Designing a minibinder against a DUF86 protein

The starting design is a helical minibinder of 94 residues, modelled against a DUF86 domain-containing protein from Micrococcales. Every structure and binding effect described here is computed, and however plausible, none has been measured.

Target sequence: MSEDRSSPSEVVEALRRALAQCQHITGVGQSRFMSEDLDGQVLRLAGERLIITVQAALDDLSMPFLDANADLPFHLVRGMRNRLAHGYDDIDPAIVWATLAGRLPDFIVEVTRRLEVQS

Starting design: MSLAERMYEFLRESVDSEALEELLEVFRELGDFEAVEALREMTELAKELRGSEEPSEEIEEKAERLAERIIKVIYMYRPDNPVFRRFLEEIKES

This is the structural model for those sequences.
């Protein structure tokens, strides 16, 4: 759940927290993240939840910001959240890893940079 | 008048429009069930608003919040999508 009227600084704080958490998870390495034991299962659940949390923060962005920054791949994050939220869909753990290890941190950094410059 | 207010007024006047059905279909194709439910809820509110001379401030505020939420989702899916672009142009002109 998100608030439509969160300030840009509150969104930045949420995104920075998510970035730190993302880096912590990926810091275990892909082999550990992909392992079939309970440690790997818990890491993947945490990573999936983090993607959902990022989308919740994005839901608090303003309409003018979204309109001005349509070049950013908001649709990729929301699309991944949609697949994760279905509950019956198995998402490929390799895709989750690639999201957490590269795409999501890069996206968070750029959204944060634009929020700080444009607000 | 904000885009959210324009969407709410557009739906109040045109609750059974082809534009609504196109949006629902695109959201379903995207798997965005949150957006589908929000648009369905807004359609029901639009029916209540259309049938009322003086709707409550609570219902109007709810409709505007739903409209804002839906428009933000449309923006996230690249407003250049032909269905989304056409819809945005329609509500700006209404």
């Amino acid at each position: 759940m998100s608030e439509d009227r969160s300030s840009p600084s509150e969104v930045v704080e949420a995104l920075r927290r998510a970035l730190a958490q993302c880096q912590h998870i990926t810091g275990v390495g892909q082999s550990r993240f992909m392992s079939e034991d309970l440690d790997g299962q818990v890491l993947r659940l945490a990573g999936e939840r983090l993607i959902i949390t990022v989308q919740a923060a994005l839901d608090d962005l303003s309409m003018p910001f979204l309109d001005a920054n349509a070049d950013l791949p908001f649709h990729l994050v929301r699309g991944m959240r949609n697949r994760l939220a279905h509950g019956y869909d198995d998402i490929d753990p390799a895709i989750v890893w690639a999201t957490l290890a590269g795409r999501l941190p890069d996206f968070i950094v750029e959204v944060t940079r634009r929020l700080e410059v444009q607000s | 008048m904000s885009l959210a207010e324009r969407m709410y007024e557009f739906l109040r006047e045109s609750v059974d429009s082809e534009a609504l059905e196109e949006l629902l279909e695109v959201f379903r194709e995207l798997g965005d069930f949150e957006a589908v439910e929000a648009l369905r809820e807004m359609t029901e509110l639009a029916k209540e608003l259309r049938g009322s001379e003086e709707p409550s401030e609570e219902i109007e505020e709810k409709a505007e919040r739903l409209a804002e939420r839906i428009i933000k989702v449309i923006y996230m899916y690249r407003p250049d999508n032909p269905v989304f672009r056409r819809f945005l142009e329609e509500i700006k002109e209404s």

The binder sits against a mostly helical surface. Its fourth helix lays I71, K72, Y75 and M76 over a nonpolar patch formed by target L58, M63, L66 and F74, with Y77 alongside. Binder residues 30 to 34 meet a polar area around target R78, R81, N82 and H86.

Each variant is made from the reference, the best design so far, and compared with it. Target residues are marked as such, and all others belong to the binder.

What happens with F33->H and E34->D? F33 rests against target H86, while E34 forms salt bridges with target R78 and R81 but lies near the like charge of target D59.

Prediction: Affinity is essentially unchanged, and the starting design remains the reference. H33 keeps the packing and adds a hydrogen bond to target H86. The shorter D34 bridges only to target R81 but escapes target D59, so gains and losses may cancel.

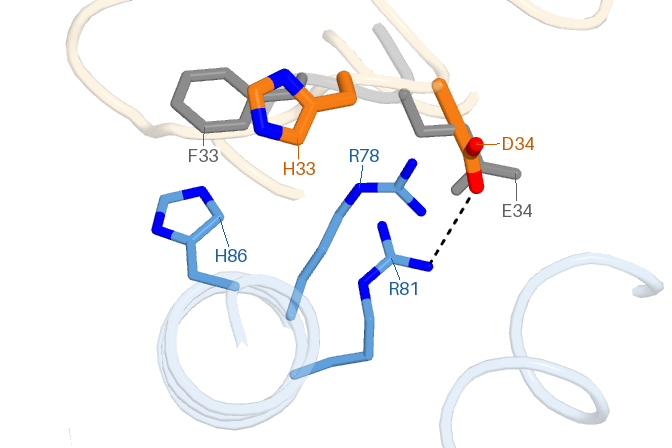
E34->D and F33->H near target R78, R81 and H86, with old side chains gray, new ones orange and target residues blue. These views use one predicted model apiece and draw its polar contacts as dashes; only those that persist from model to model count as bonds in the text.

How do F33->Y and E68->S fare? F33 packs against target H86, and E68 leans on target M63, close to the acidic target D4.

Prediction: The variant binds about as well and is set aside. Y33 packs as phenylalanine did, while S68 hardly reaches the target. Position 33 seems to accept several flat rings, and the E68 contact appears dispensable.

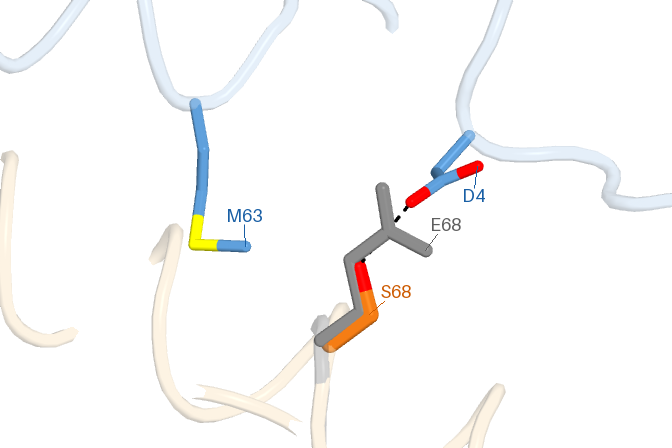
E68->S with target D4 and M63.

What about G31->S with E34->D? The G31 backbone hydrogen-bonds to target H86, and E34 pairs with target R78 and R81.

Prediction: There is no real change in affinity, so the reference stays. S31 loses the hydrogen bond, and D34 again holds only target R81. Neither lost contact looks essential.

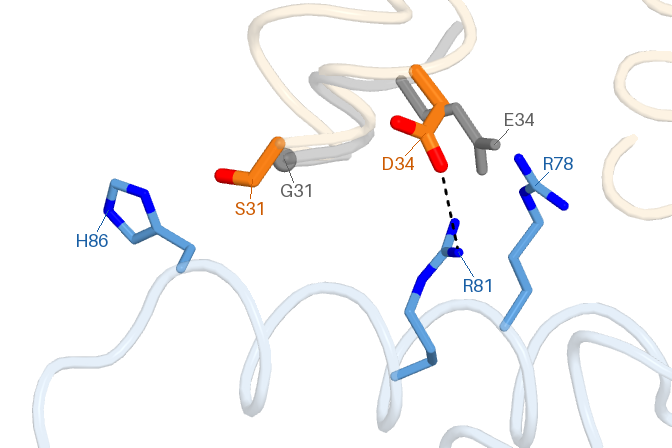
E34->D and G31->S with target R78, R81 and H86.

What follows from E34->Q, Y75->Q and Y77->D? E34 bridges to target R78 and R81, and Y75 covers target M63, L66 and D67. Y77 lies against target H75 and R78 and hydrogen-bonds to target N82.

Prediction: This variant binds worse and is dropped. Q34 offers only a hydrogen bond to target R81, though Q75 stays on target M63 and L66. D77 loses nearly all of the tyrosine's contacts, and the backbone hydrogen bond between M76 and target H75 disappears. Lost charge pairing and lost ring packing could both contribute.

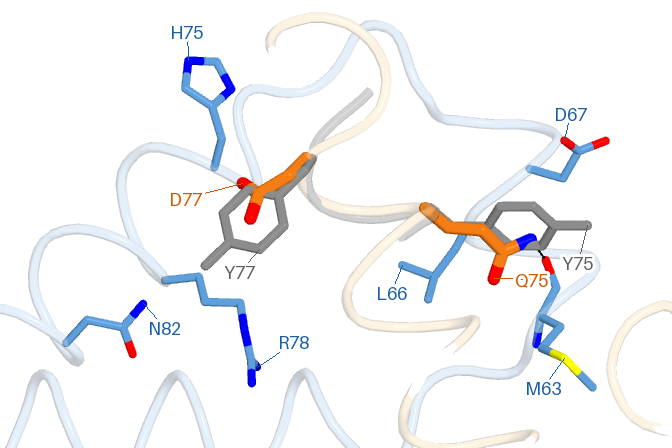
Y75->Q and Y77->D among target M63, L66, D67, H75, R78 and N82.

What do G31->N and P79->E do? Both sit in loops, G31 bonding through its backbone to target H86 and P79 touching target A70.

Prediction: Affinity holds level, and neither substitution is kept. N31 only grazes the target, while E79 still touches target A70. E34 trades its bridge to target R78 for a hydrogen bond to target H86, suggesting that this polar edge can rearrange at little cost.

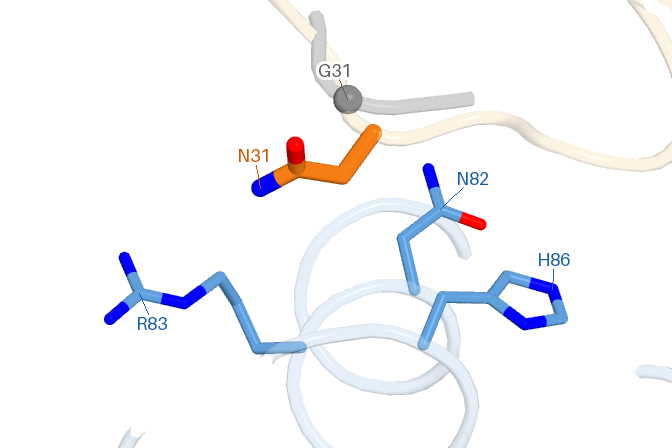
G31->N beside target N82, R83 and H86.

How does the design respond to F33->Y, Y75->L and R78->F? F33 meets target H86, Y75 covers target M63, L66 and D67, and binder R78 just brushes target A70 and H75.

Prediction: Affinity is far lower, with no reliable placement of the binder, and the variant is discarded. Since F33->Y was tolerated earlier, suspicion falls on the other two substitutions, which this variant cannot separate.

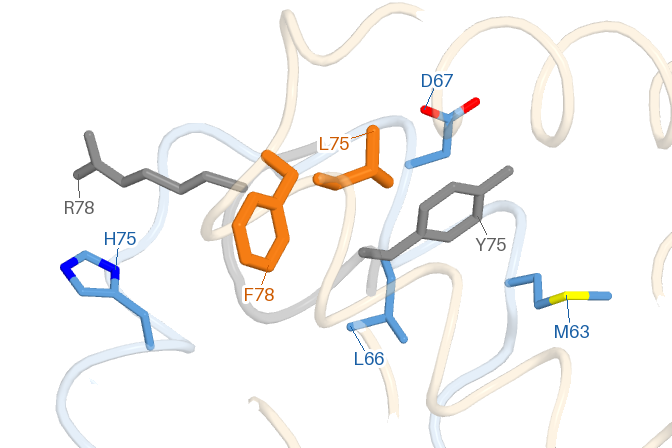
Y75->L and R78->F overlaid on the reference pose, with target M63, L66, D67 and H75.

What is the effect of D32->E and E34->R? Both original acids form salt bridges with target R78 and R81, and D32 also packs against target N82.

Prediction: The design binds much worse, so the reference stands. E32 reaches target R78 and N82 but not target R81, and R34 finds no lasting partner. A positive charge facing two arginines is a likely cause, though the longer acid may also fit poorly.

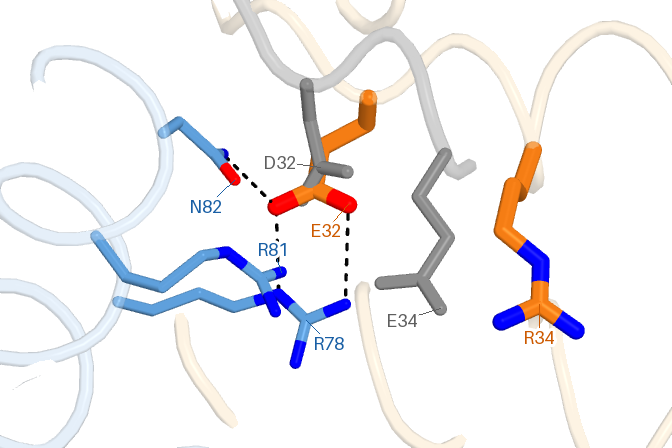
D32->E and E34->R facing target R78, R81 and N82.

And D32->M, F33->Y and E34->R together? These replace the two acids paired with target R78 and R81, plus the ring on target H86.

Prediction: Affinity is again far lower, and the variant is rejected. No dependable pose emerges, plausibly because the target's arginines have lost both acidic partners and face a like charge.

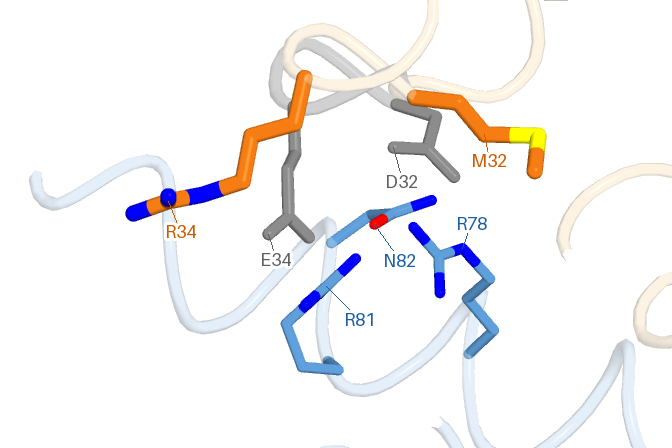
E34->R and D32->M overlaid on the reference pose, with target R78, R81 and N82.

What comes of E68->F, K72->R and Y75->F? All three original residues touch target M63, and K72 and Y75 also meet target L66. K72 forms a salt bridge with target D4 and hydrogen-bonds to the backbone of target D59 and L61.

Prediction: The result is lower affinity, and nothing is carried forward. F68 gains packing near the target's N-terminus, and F75 keeps the tyrosine's contacts. R72, however, loses the links to target D4 and L61 and approaches the positive target R5. Lysine's compact amino group may suit this spot better than arginine's broad tip.

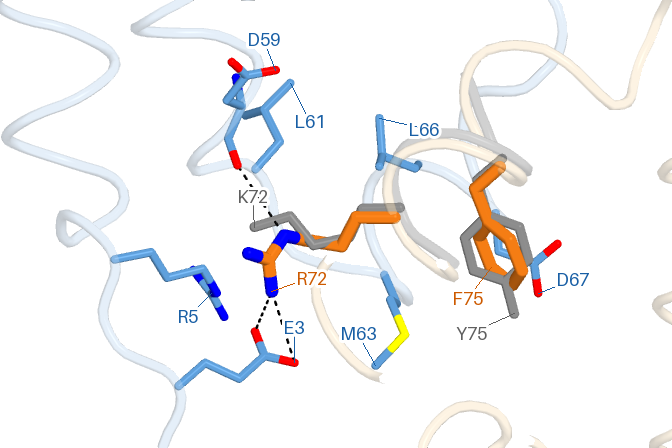
K72->R and Y75->F with target R5, D59, L61, M63, L66 and D67.

Where do E34->D and K72->F lead? E34 pairs with target R78 and R81, while K72 packs on target M63 and L66 and bonds to the nearby target backbone.

Prediction: This pair binds far worse and is abandoned. The binder's position becomes uncertain. E34->D was tolerated twice, which points to K72->F, whose ring cannot donate hydrogen bonds to backbone carbonyls.

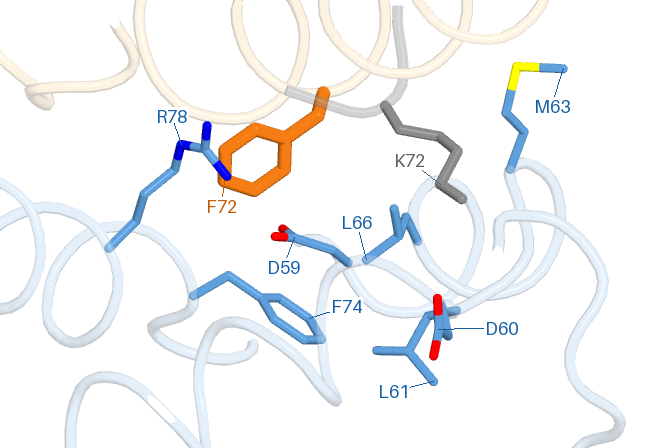
K72->F overlaid on the reference pose, near target D59, L61, M63 and L66.

What happens with E64->F and Y75->L? E64 has no lasting contact with the target, and Y75 lies over target M63, L66 and D67.

Prediction: Affinity is higher, and this variant becomes the reference. L75 covers the same residues, F64 stays clear of the target, and L3 replaces E68 against target M63. Leucine may fit the nonpolar patch more snugly, or F64 may act indirectly; the contacts do not decide it. The result also makes R78->F the likelier cause of the earlier loss involving Y75->L.

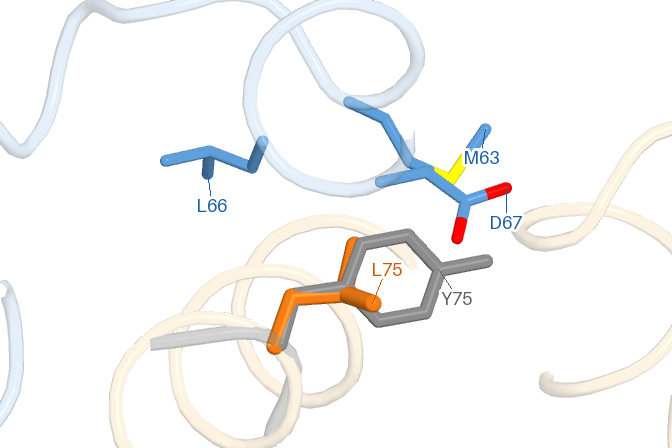
Y75->L over target M63, L66 and D67.

How do D32->T, E68->W and I71->F fare? D32 bridges to target R78 and R81, E68 now has no stable contact, and I71 packs against target M63.

Prediction: The variant binds much worse and is not kept. It has no trustworthy pose, perhaps because the salt bridges are gone or because two large rings crowd the area around target M63.

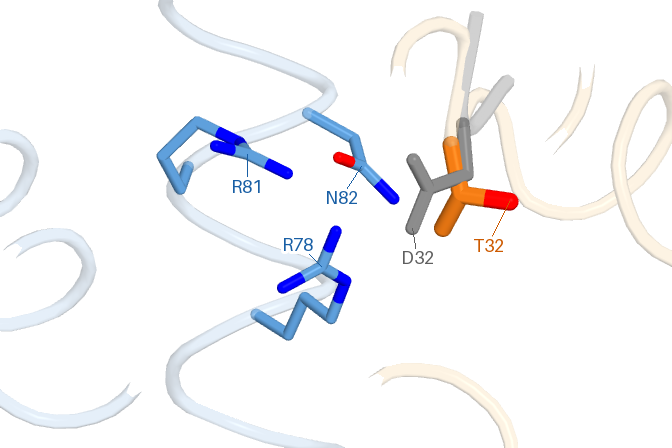
D32->T overlaid on the reference pose, with target R78, R81 and N82.

What about G31->I, D32->S and L75->V? G31 now only skims target N82, D32 pairs with target R78 and R81, and L75 rests on target M63, L66 and D67.

Prediction: Affinity falls steeply, leaving the reference in place. No clear binding mode is found. Serine lacks the charge, valine has less reach, and isoleucine may strain a glycine loop, so any of the three could be responsible.

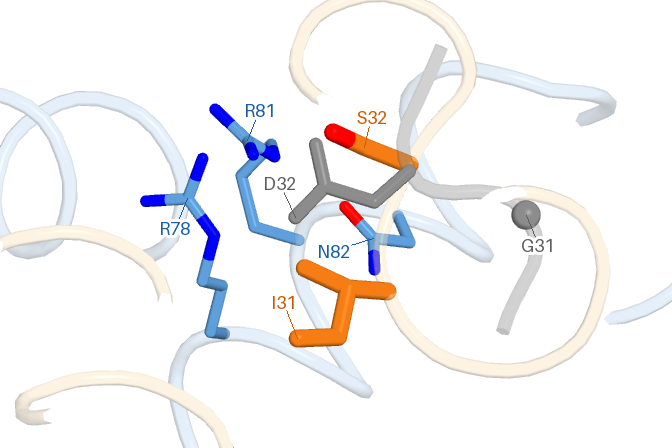
D32->S and G31->I overlaid on the reference pose, with target R78, R81 and N82.

What do V73->D and R78->E do? V73 packs against target R78. In the current reference, binder R78 forms a salt bridge with target D67 and hydrogen-bonds to the backbone of target L66 and D67.

Prediction: Much lower affinity rules this variant out. Its placement is unreliable, but E78 would presumably repel target D67, and D73 would put a charge where a nonpolar side chain had packed.

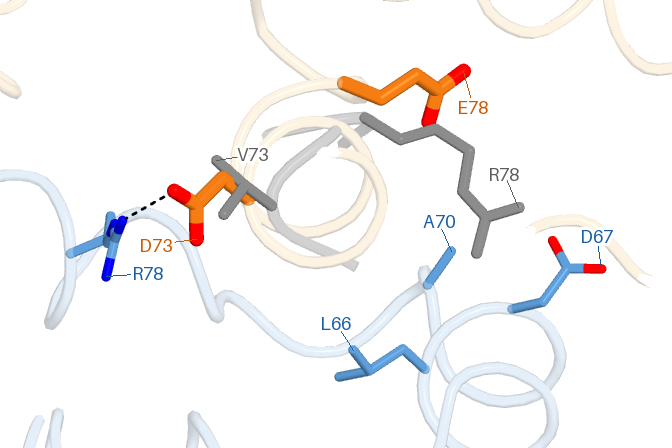
R78->E and V73->D with target L66, D67, A70 and R78.

What follows from K72->L and L75->F? Both original residues pack against target M63 and L66, and K72 also bonds to the backbone of target D59 and L61.

Prediction: The design binds far worse, and both substitutions are dropped. The pose is unresolved. Position 75 held a ring in the starting design, so the loss of lysine's hydrogen bonds is the more probable cause.

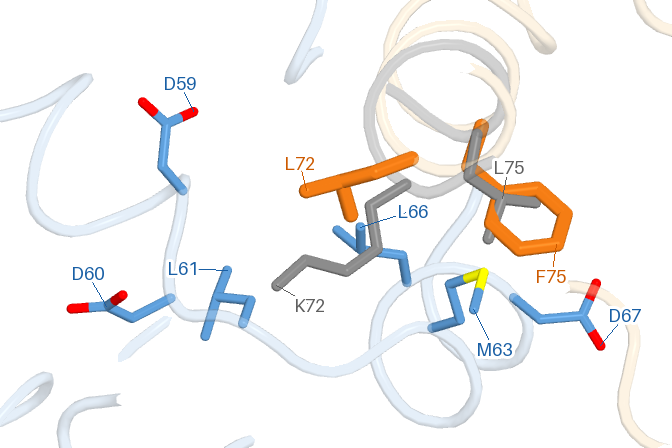
K72->L and L75->F near target D59, L61, M63, L66 and D67.

What is the effect of E9->R, P79->R and K92->R? E9 makes no persistent target contact, P79 now touches target H75, and K92 forms a salt bridge with target D67.

Prediction: This variant binds better and takes over as the reference. R79 keeps the contact with target H75, packs against target D71 and hydrogen-bonds to its backbone. R92 preserves the bridge, and R9 stays off the target. The longer reach of R79 is an appealing explanation, as is added positive charge near an acidic surface, but no substitution was tested alone.

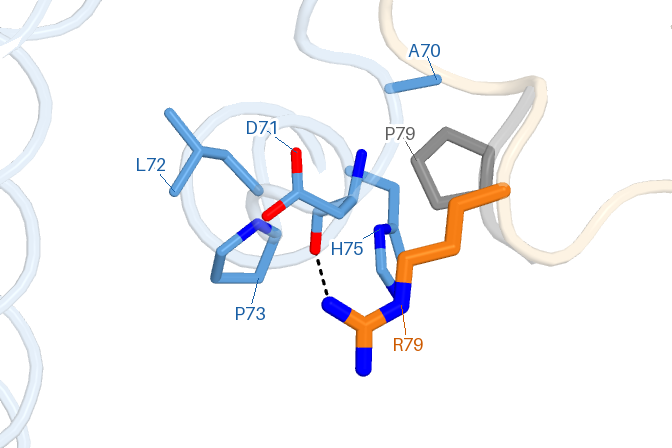
P79->R beside target A70, D71, L72, P73 and H75.

How does the design respond to L3->F, D32->Q and F33->L? L3 touches target M63, D32 pairs with target R78 and R81, and F33 lies against target H86.

Prediction: Affinity is much lower, so the reference is retained. F3 moves to target D67, L33 still meets target H86, and Q32 makes just a hydrogen bond to target R78. L30 and Y77 both lose their hydrogen bonds to target N82, suggesting that D32 may help organize this whole area.

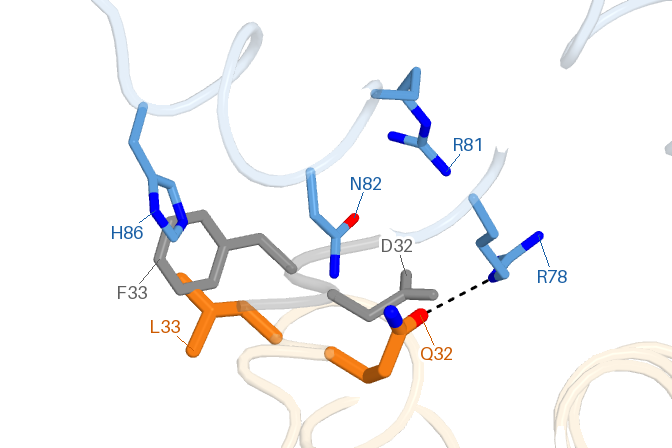
D32->Q and F33->L with target R78, R81, N82 and H86.

What comes of A4->M and Y77->D? A4 touches target M63, while Y77 packs against target H75 and R78 and hydrogen-bonds to target N82.

Prediction: The variant binds worse and is set aside. M4 keeps its contact, but D77 scarcely reaches the target. As in the earlier Y77->D variant, M76 loses its backbone bond to target H75, so the tyrosine probably supports its neighbor too.

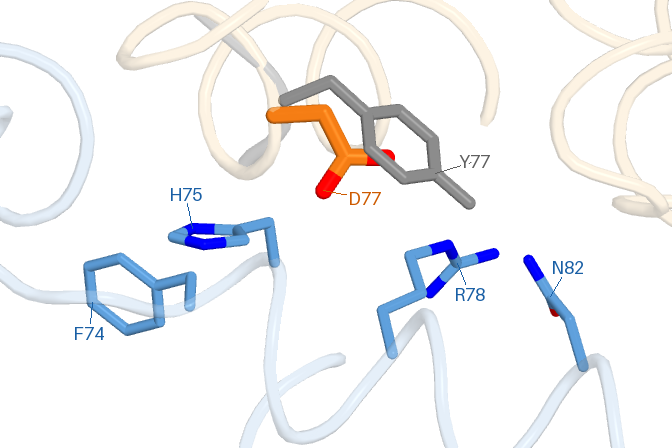
Y77->D near target F74, H75, R78 and N82.

What happens with M76->F and R78->L? M76 nestles among target L58, L66, F74 and R78 and shares a backbone hydrogen bond with target H75. Binder R78 pairs with target D67.

Prediction: Affinity is far lower, and the reference stays. The binder shifts, leaving F76 on target L76 and L78 faintly touching target R103. A rigid ring may not fit where flexible methionine did, and leucine cannot replace the salt bridge.

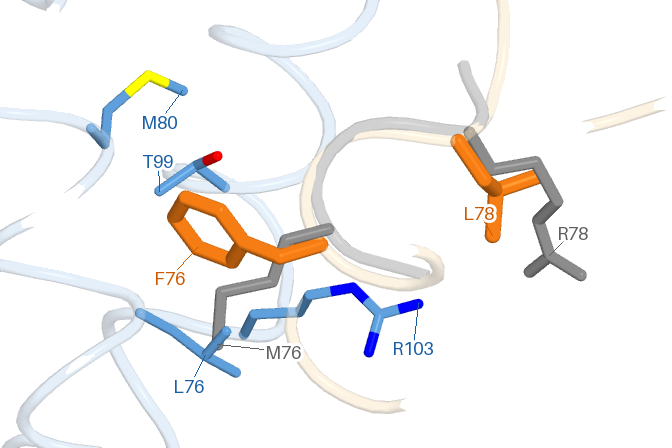
M76->F and R78->L, with the reference binder overlaid on the variant's pose near target L76, M80, T99 and R103.

The best design overall carries E9->R, E64->F, Y75->L, P79->R and K92->R. It is predicted to bind better than the starting design, and its interface is modelled with confidence.

Final design: MSLAERMYRFLRESVDSEALEELLEVFRELGDFEAVEALREMTELAKELRGSEEPSEEIEEKAFRLAERIIKVILMYRRDNPVFRRFLEEIRES

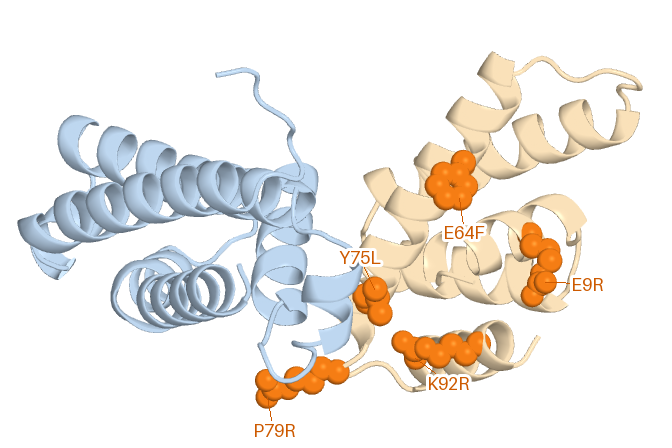
The final complex, with the target pale blue, the binder pale orange and side chains that differ from the start as orange spheres.

What does this target want from a binder? Substitutions always came in groups, so individual roles are inferred. The predictions favor nonpolar side chains over target L58, M63, L66 and F74, supplied by I71, L75 and M76. Beside them, they favor lysine at 72 to bond to the target backbone and tyrosine at 77 to span target H75, R78 and N82.

They also favor matched charges: aspartate at 32 and either acid at 34 facing target R78 and R81, and arginines at 78, 79 and 92 toward target D67 and D71. Positions 31, 33 and 68 tolerate some variation. The changes to avoid are those that accompanied lower predicted affinity: replacing D32, K72 or binder R78, putting a positive charge at 34 or an acid at 73 or 77, and introducing bulky rings at 71 or 76.